A tryptophan on a strand of the bleomycin resistance protein is the landmark of this site, which combines aromatic side chains with charged loop residues. The binder is a nanobody, numbered sequentially rather than by an antibody scheme. The structures and binding effects described here may be plausible, but all are computed, not measured.

Target: MNLGSITPILRSFNEAQTREFYVDFLGFKVDWEHRFEPGMPLYLQVSRDGCVLHLTEHFGDCSPGGAVRIATDGLDEYHAQLTAKQYKHARPGIEAMPWGSREMSIKDPSGNRLTFVSTEDDA

Starting nanobody: QVQLQESGGGLVQAGGSLRLSCAASGRISDNYLFGWYRQAPGKEREFVATILLPHLTHYADSVKGRFTISRDNAKNTVYLQMNSLKPEDTAVYYCAAVDLLGVSVSYIEEEDFDYWGQGTQVTVSS

Predicted structure:
Amino acid sequence: MNLGSITPILRSFNEAQTREFYVDFLGFKVDWEHRFEPGMPLYLQVSRDGCVLHLTEHFGDCSPGGAVRIATDGLDEYHAQLTAKQYKHARPGIEAMPWGSREMSIKDPSGNRLTFVSTEDDA
Amino acid sequence: QVQLQESGGGLVQAGGSLRLSCAASGRISDNYLFGWYRQAPGKEREFVATILLPHLTHYADSVKGRFTISRDNAKNTVYLQMNSLKPEDTAVYYCAAVDLLGVSVSYIEEEDFDYWGQGTQVTVSS
């Protein structure tokens, strides 16, 4: 018996800001989106490489203030790509943590925290 | 490709309950939207309920509070629990599905479902 990969569900309060952050800034693509009827809350699946996230406007799907840690190959390259976009709402940097990991932490527009953790350990 | 097969229909007295099952061929994933539709004799097929994830459901006003849609991906099955049945619930009930990765619209109408079962008859006697 094996547990598989996870799909975090994160709270979204503003569709335009969410799309700007995840798609335009972080380079995720929208796999699909859903509303039960026009004007009802949006539910999104976004992905990049092997990282799949759900973003929900539905009340009750999850609590606000979610946090995820994302294993990241090529963290320096990703950081350079994000810096080059000159996103005005965040300029995340890479920090060397006391426990030895190198990480880039970013808050999305809805208060979720994404931490990209380097898999390329400098041990 | 998904194939759908409904079961659990039958004759029940008003006020009674039935549970419909919709077995899917192949593994259903979070990308699939499922729905139940029904068609009474001489009427057009109408929406009953839809489900995306176990906690994301939507119902026609005529069945809210009486019907519950659910899904069990481990069993490849979608259910419709029908309580407090009324004679006007008499219809053939159809299970429907669509892979959201294959659609370009933000909400799904009856015509957007790609997969349909053969239907199961529910008859509610007064």

Each step mutates the parent, meaning the best design so far.

## Step 1: Leu100Phe

Q: Leu100 in the binder's CDR3 rests against target Trp32 and His34. True or false: Leu100Phe binds about as well as the parent?

A: False; predicted binding is far worse. No reliable pose emerges, perhaps because the larger ring does not fit.

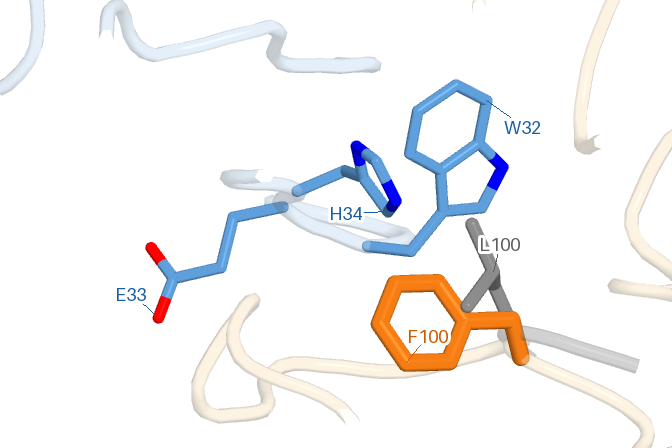
Leu100Phe, with the old side chain gray, the new one orange, and target Trp32, Glu33 and His34 blue. Only one of the repeated predictions is pictured each time, with dashes for its possible hydrogen bonds; the text counts only contacts that most of the models share.

## Step 2: Leu101Phe

Q: Neighbouring Leu101 touches target Asp31 and Trp32. Will the target be bound less tightly after Leu101Phe?

A: No, about equally tightly in the prediction. Phenylalanine keeps both contacts, suggesting room for a ring, though binder Asn31 loses its hydrogen bond to target Trp32. Leucine stays.

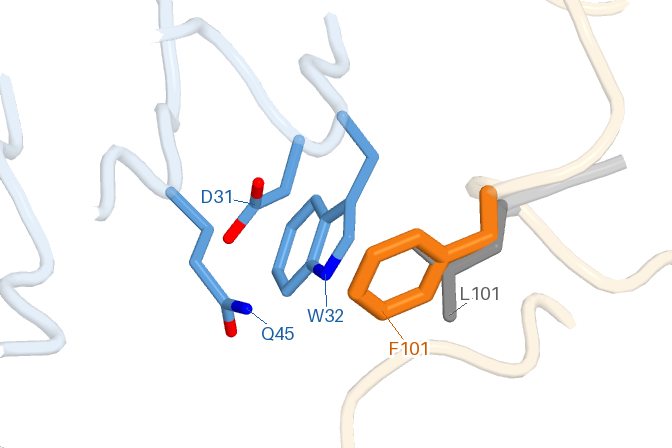
Leu101Phe beside target Asp31, Trp32 and Gln45.

## Step 3: Thr50Trp

Q: Thr50 in CDR2 lies against target Phe36. How does Thr50Trp look for binding?

A: Poor; computed binding deteriorates sharply. The complex cannot be placed with confidence, and the bulky indole probably overfills threonine's space.

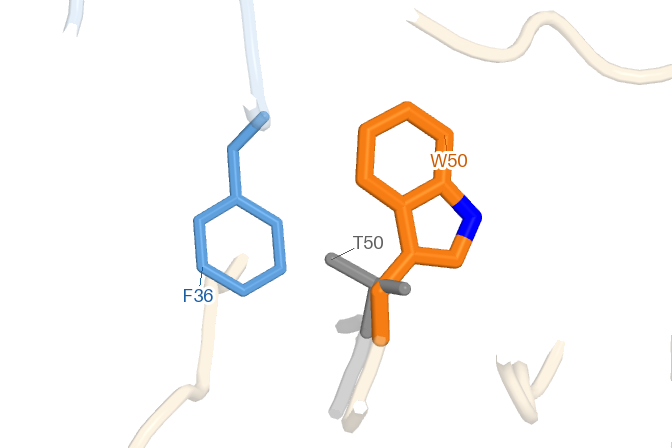
Thr50Trp beside target Phe36.

## Step 4: Asn31Thr

Q: Asn31 in CDR1 touches and hydrogen-bonds to target Trp32. Could Asn31Thr weaken the interaction?

A: Yes, it is predicted to. Threonine's branching near the backbone may fit awkwardly, but there is no dependable pose to check.

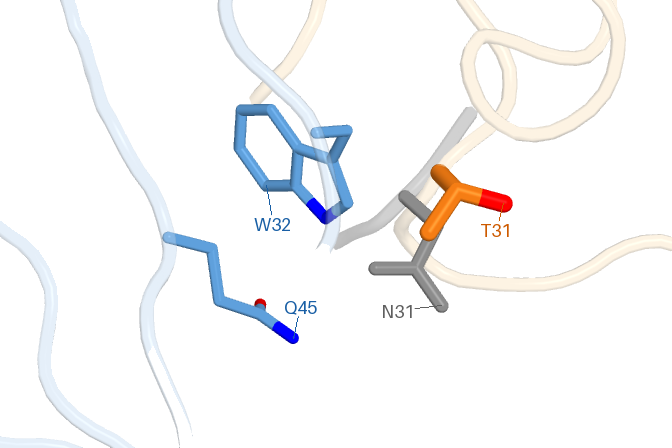
Asn31Thr near target Trp32 and Gln45.

## Step 5: Asp30Ser, His58Tyr, Val98Ile

Q: Asp30 in CDR1 grazes target Trp32, and Val98 in CDR3 has no lasting contact. His58 in CDR2 meets target Phe36, Glu37 and Met40, hydrogen-bonding to Glu37. True or false: Asp30Ser, His58Tyr and Val98Ile together leave binding similar?

A: True, as modelled. Tyrosine reproduces histidine's contacts and the other two residues stay off the target, which may explain the tie. Binder Leu52 loses contact with target Tyr43. The parent stays.

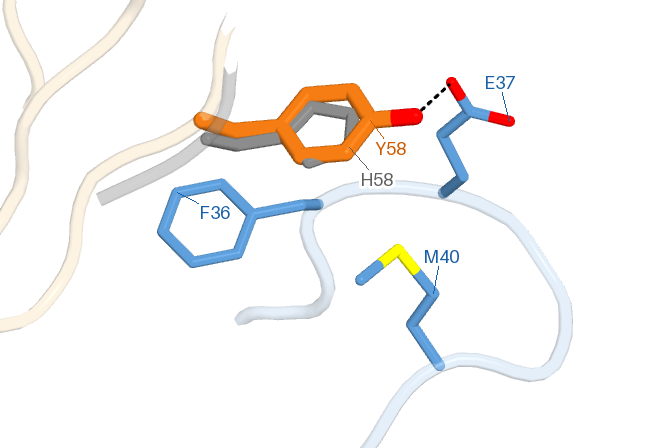
His58Tyr with target Phe36, Glu37 and Met40.

## Step 6: Tyr107Val

Q: Tyr107 in CDR3 lies along target loop residues Phe36, Glu37 and Pro38. Will Tyr107Val loosen binding?

A: No, predicted binding tightens. Valine keeps Glu37 and Pro38 and trades Phe36 for target Arg35, so a compact side chain may sit better against this loop. This becomes the parent.

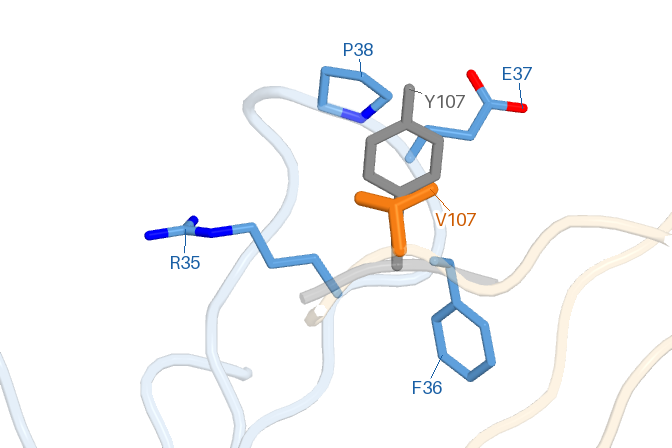
Tyr107Val along target Arg35, Phe36, Glu37 and Pro38.

## Step 7: His58Tyr

Q: Binder His58 still touches target Phe36, Glu37 and Met40, with a hydrogen bond to Glu37. How does His58Tyr look alone?

A: Unremarkable, with computed binding about unchanged. Tyrosine keeps the packing without the hydrogen bond, suggesting that the ring matters more. Binder Thr50 gains contact with Phe36, while binder Leu56 loses target Asp61. The mutation is not kept.

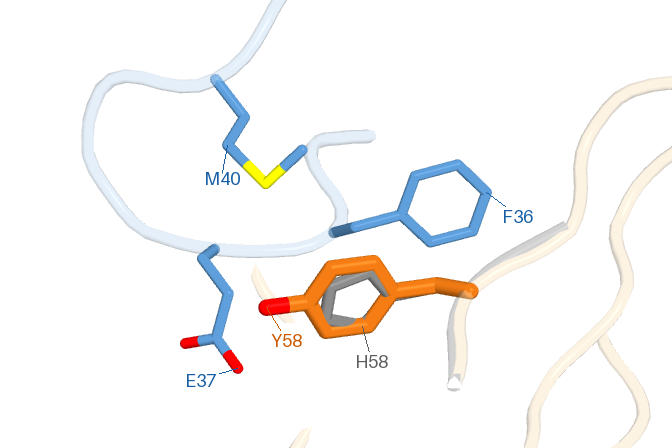
His58Tyr facing target Phe36, Glu37 and Met40.

## Step 8: Asn31Tyr, Thr57Trp, Leu101Trp

Q: Binder Asn31 hydrogen-bonds to target Trp32, Leu101 touches target Asp31 and Trp32, and Thr57 in CDR2 brushes target Phe36. Could Asn31Tyr, Thr57Trp and Leu101Trp weaken the interaction?

A: Yes, the predicted loss is large. The rings find no new partners and position 31 loses its hydrogen bond. Binder Leu52 and His55 part from target Tyr43 and Asp61 respectively, so the combined bulk may shift the nanobody.

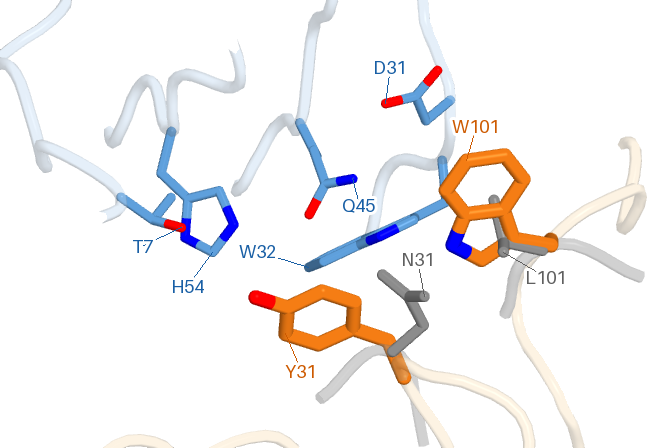
Leu101Trp and Asn31Tyr near target Asp31, Trp32, Gln45 and His54.

## Step 9: Asn31Ser, His55Arg, His58Tyr

Q: His55 in CDR2 touches and hydrogen-bonds to target Asp61, as binder Asn31 and His58 do with target Trp32 and Glu37. True or false: a variant with Asn31Ser, His55Arg and His58Tyr matches the parent?

A: False; it is predicted to bind better. Arg55 forms a salt bridge with Asp61, which binder Leu56 no longer touches. Ser31 and Tyr58 keep the packing without the hydrogen bonds. The charge pair is a plausible cause, though it is not tested alone. All three mutations carry forward.

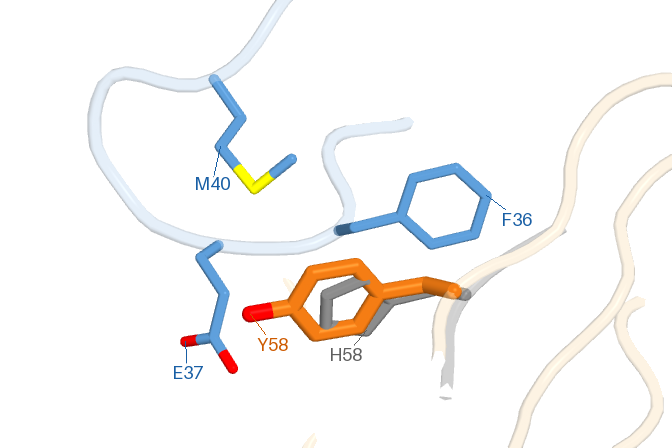
His58Tyr against target Phe36, Glu37 and Met40.

## Step 10: Ser31Asp, Leu52Val, Tyr58Gly

Q: Binder Ser31 touches target Trp32, Leu52 in CDR2 spans target Trp32 and His34, and Tyr58 covers target Phe36, Glu37 and Met40. Will binding be looser after Ser31Asp, Leu52Val and Tyr58Gly?

A: Yes, much looser in the prediction. The new aspartate hydrogen-bonds to Trp32, but valine only skims His34 and glycine hardly reaches Phe36. Binder Leu100 also loses His34. Reduced hydrophobic packing probably outweighs the added bond.

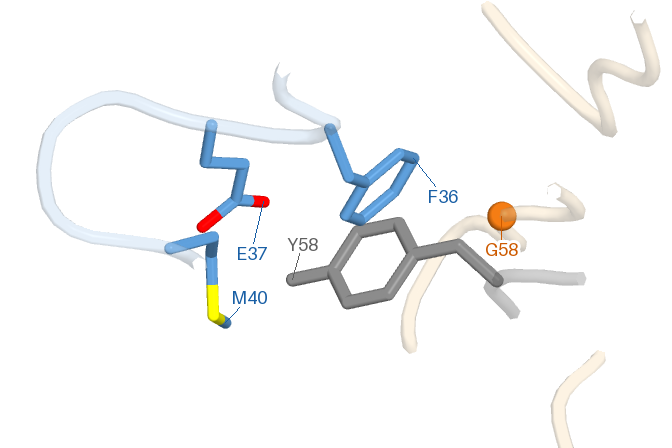
Tyr58Gly opposite target Phe36, Glu37 and Met40.

## Step 11: Pro54Glu, Ser104Thr, Ile108Val

Q: Pro54 in CDR2 and Ser104 in CDR3 make no consistent contact, while Ile108 in CDR3 grazes target His34 and Arg35. How do Pro54Glu, Ser104Thr and Ile108Val look?

A: Promising: modelled binding improves. Contacts at these positions are unchanged and do not explain it. Binder Arg55 gains a hydrogen bond to target Tyr43, possibly through a small loop adjustment. All three join the parent.

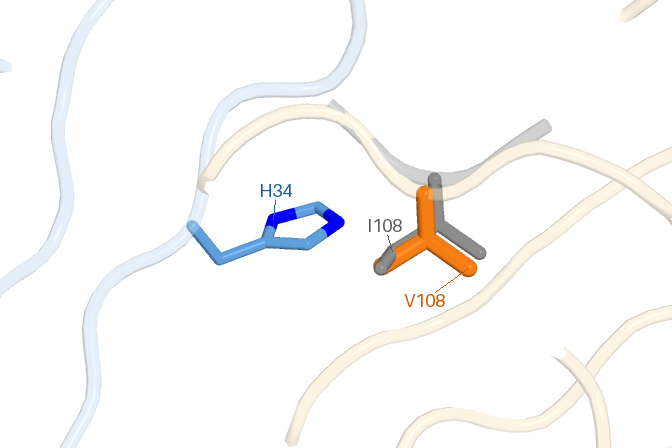
Ile108Val near target His34.

## Step 12: Val105Ser

Q: Val105 in CDR3 only brushes target Glu33. Could Val105Ser weaken the interaction?

A: Unlikely; binding is expected to stay similar. Serine makes the same marginal contact, suggesting that this side chain contributes little. Valine stays.

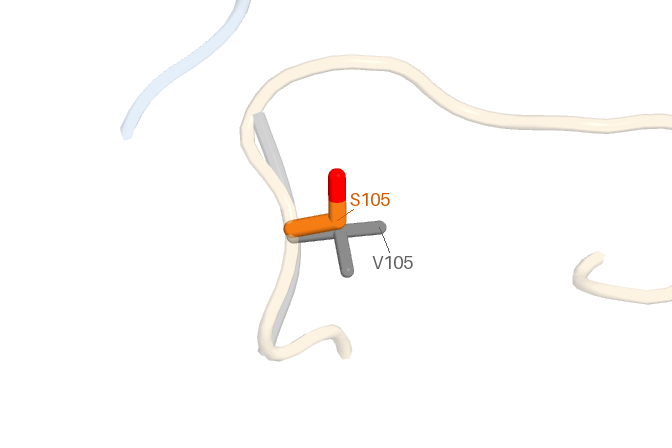
Val105Ser, with no target residue close enough to draw.

## Step 13: Leu52Ile, Leu56Ile, Tyr58Phe

Q: In CDR2, Leu52 now touches target Trp32, His34 and Tyr43, and Leu56 meets target Phe36, Tyr43 and His58. Binder Tyr58 covers target Phe36, Glu37 and Met40, now hydrogen-bonding to Glu37. True or false: Leu52Ile, Leu56Ile and Tyr58Phe leave binding about equal?

A: False; computed binding is far worse. Ile52 keeps only Trp32, Ile56 loses Phe36, and Phe58 exchanges Glu37 for target His58. Binder Phe47 and Leu53 pick up Phe36 and Trp32 respectively, apparently without compensating. Altered branching and the missing hydroxyl may both contribute.

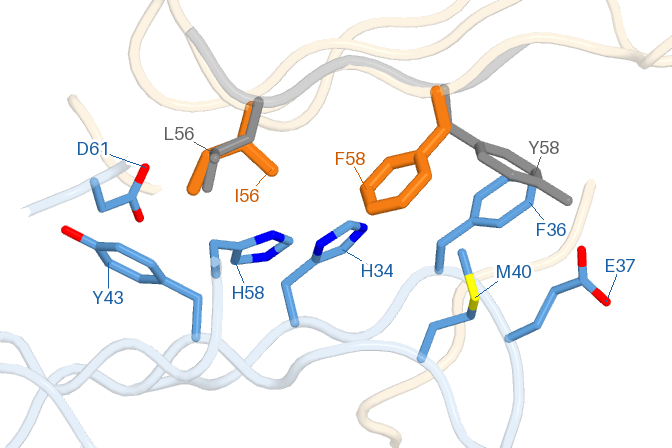
Tyr58Phe and Leu56Ile among target Phe36, Glu37, Met40, Tyr43 and His58.

## Step 14: Ser31Ile, Arg55His, Leu56Tyr

Q: Binder Ser31 touches target Trp32, Arg55 bonds with target Asp61 and Tyr43, and Leu56 sits among target Phe36, Tyr43 and His58. Will Ser31Ile, Arg55His and Leu56Tyr loosen the hold?

A: Yes, predicted binding falls steeply. Ile31 leaves Trp32 and His55 loses both bonds, while Tyr56 keeps leucine's partners. Binder Tyr32 and Val108 gain target Trp32 and His34 respectively, but Val107 loses target Arg35. The missing salt bridge is one likely contributor.

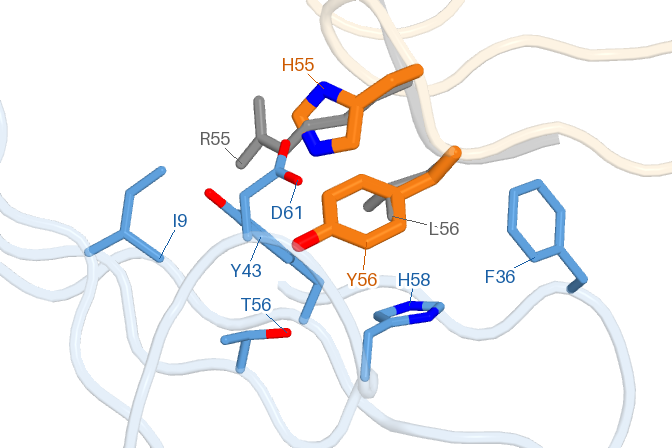
Leu56Tyr and Arg55His near target Phe36, Tyr43, His58 and Asp61.

## Step 15: Ser31Gly, Leu52Glu, Leu56Ile

Q: Binder Ser31, Leu52 and Leu56 together cover target Trp32, His34, Phe36, Tyr43 and His58. Could Ser31Gly, Leu52Glu and Leu56Ile weaken the interaction?

A: Yes, it is expected to weaken greatly. No trustworthy pose results. Burying glutamate among aromatic rings is probably costly, though the three effects cannot be separated.

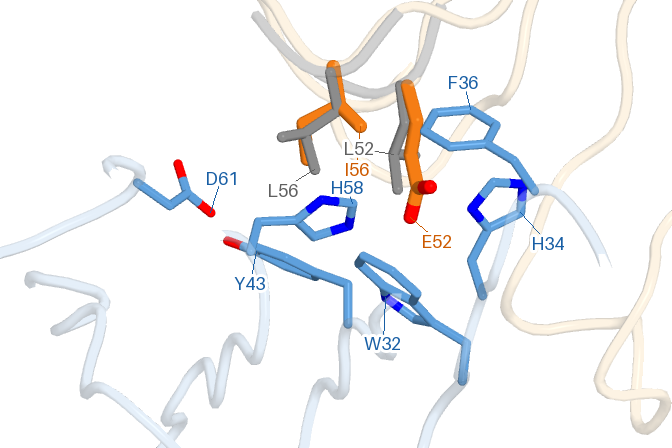
Leu56Ile and Leu52Glu laid onto the parent's pose, near target Trp32, His34, Phe36 and Tyr43.

## The resulting design

The best design comes from step 11 and carries Asn31Ser, Pro54Glu, His55Arg, His58Tyr, Ser104Thr, Tyr107Val and Ile108Val. Its interface is confidently modelled, and its predicted binding is far better than the starting nanobody's.

Final nanobody: QVQLQESGGGLVQAGGSLRLSCAASGRISDSYLFGWYRQAPGKEREFVATILLERLTYYADSVKGRFTISRDNAKNTVYLQMNSLKPEDTAVYYCAAVDLLGVTVSVVEEEDFDYWGQGTQVTVSS

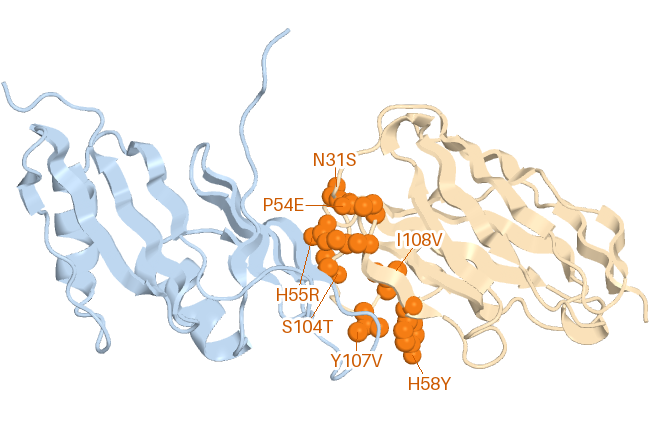
The final complex, with the target pale blue, the binder pale orange and the mutated side chains as orange spheres.

The predictions favor medium-sized hydrophobic side chains over the target's aromatic patch: leucines at binder positions 33, 52, 53, 56, 100 and 101 cover target Trp32, His34, Phe36 and Tyr43. Along the adjoining loop they favor compact valine at binder 107 and a polar ring, histidine or tyrosine, at binder 58, while Ser106 pairs its backbone with that of target Arg35. The favored combination also sets a small serine at 31 against target Trp32 and an arginine at 55 opposite target Asp61.

They disfavor large rings at binder positions 50 and 100, and threonine at 31. On the evidence of combined mutations only, they also argue against bulk at 31, removing the ring at 58, and shortening, reshaping or charging the leucine pair at 52 and 56.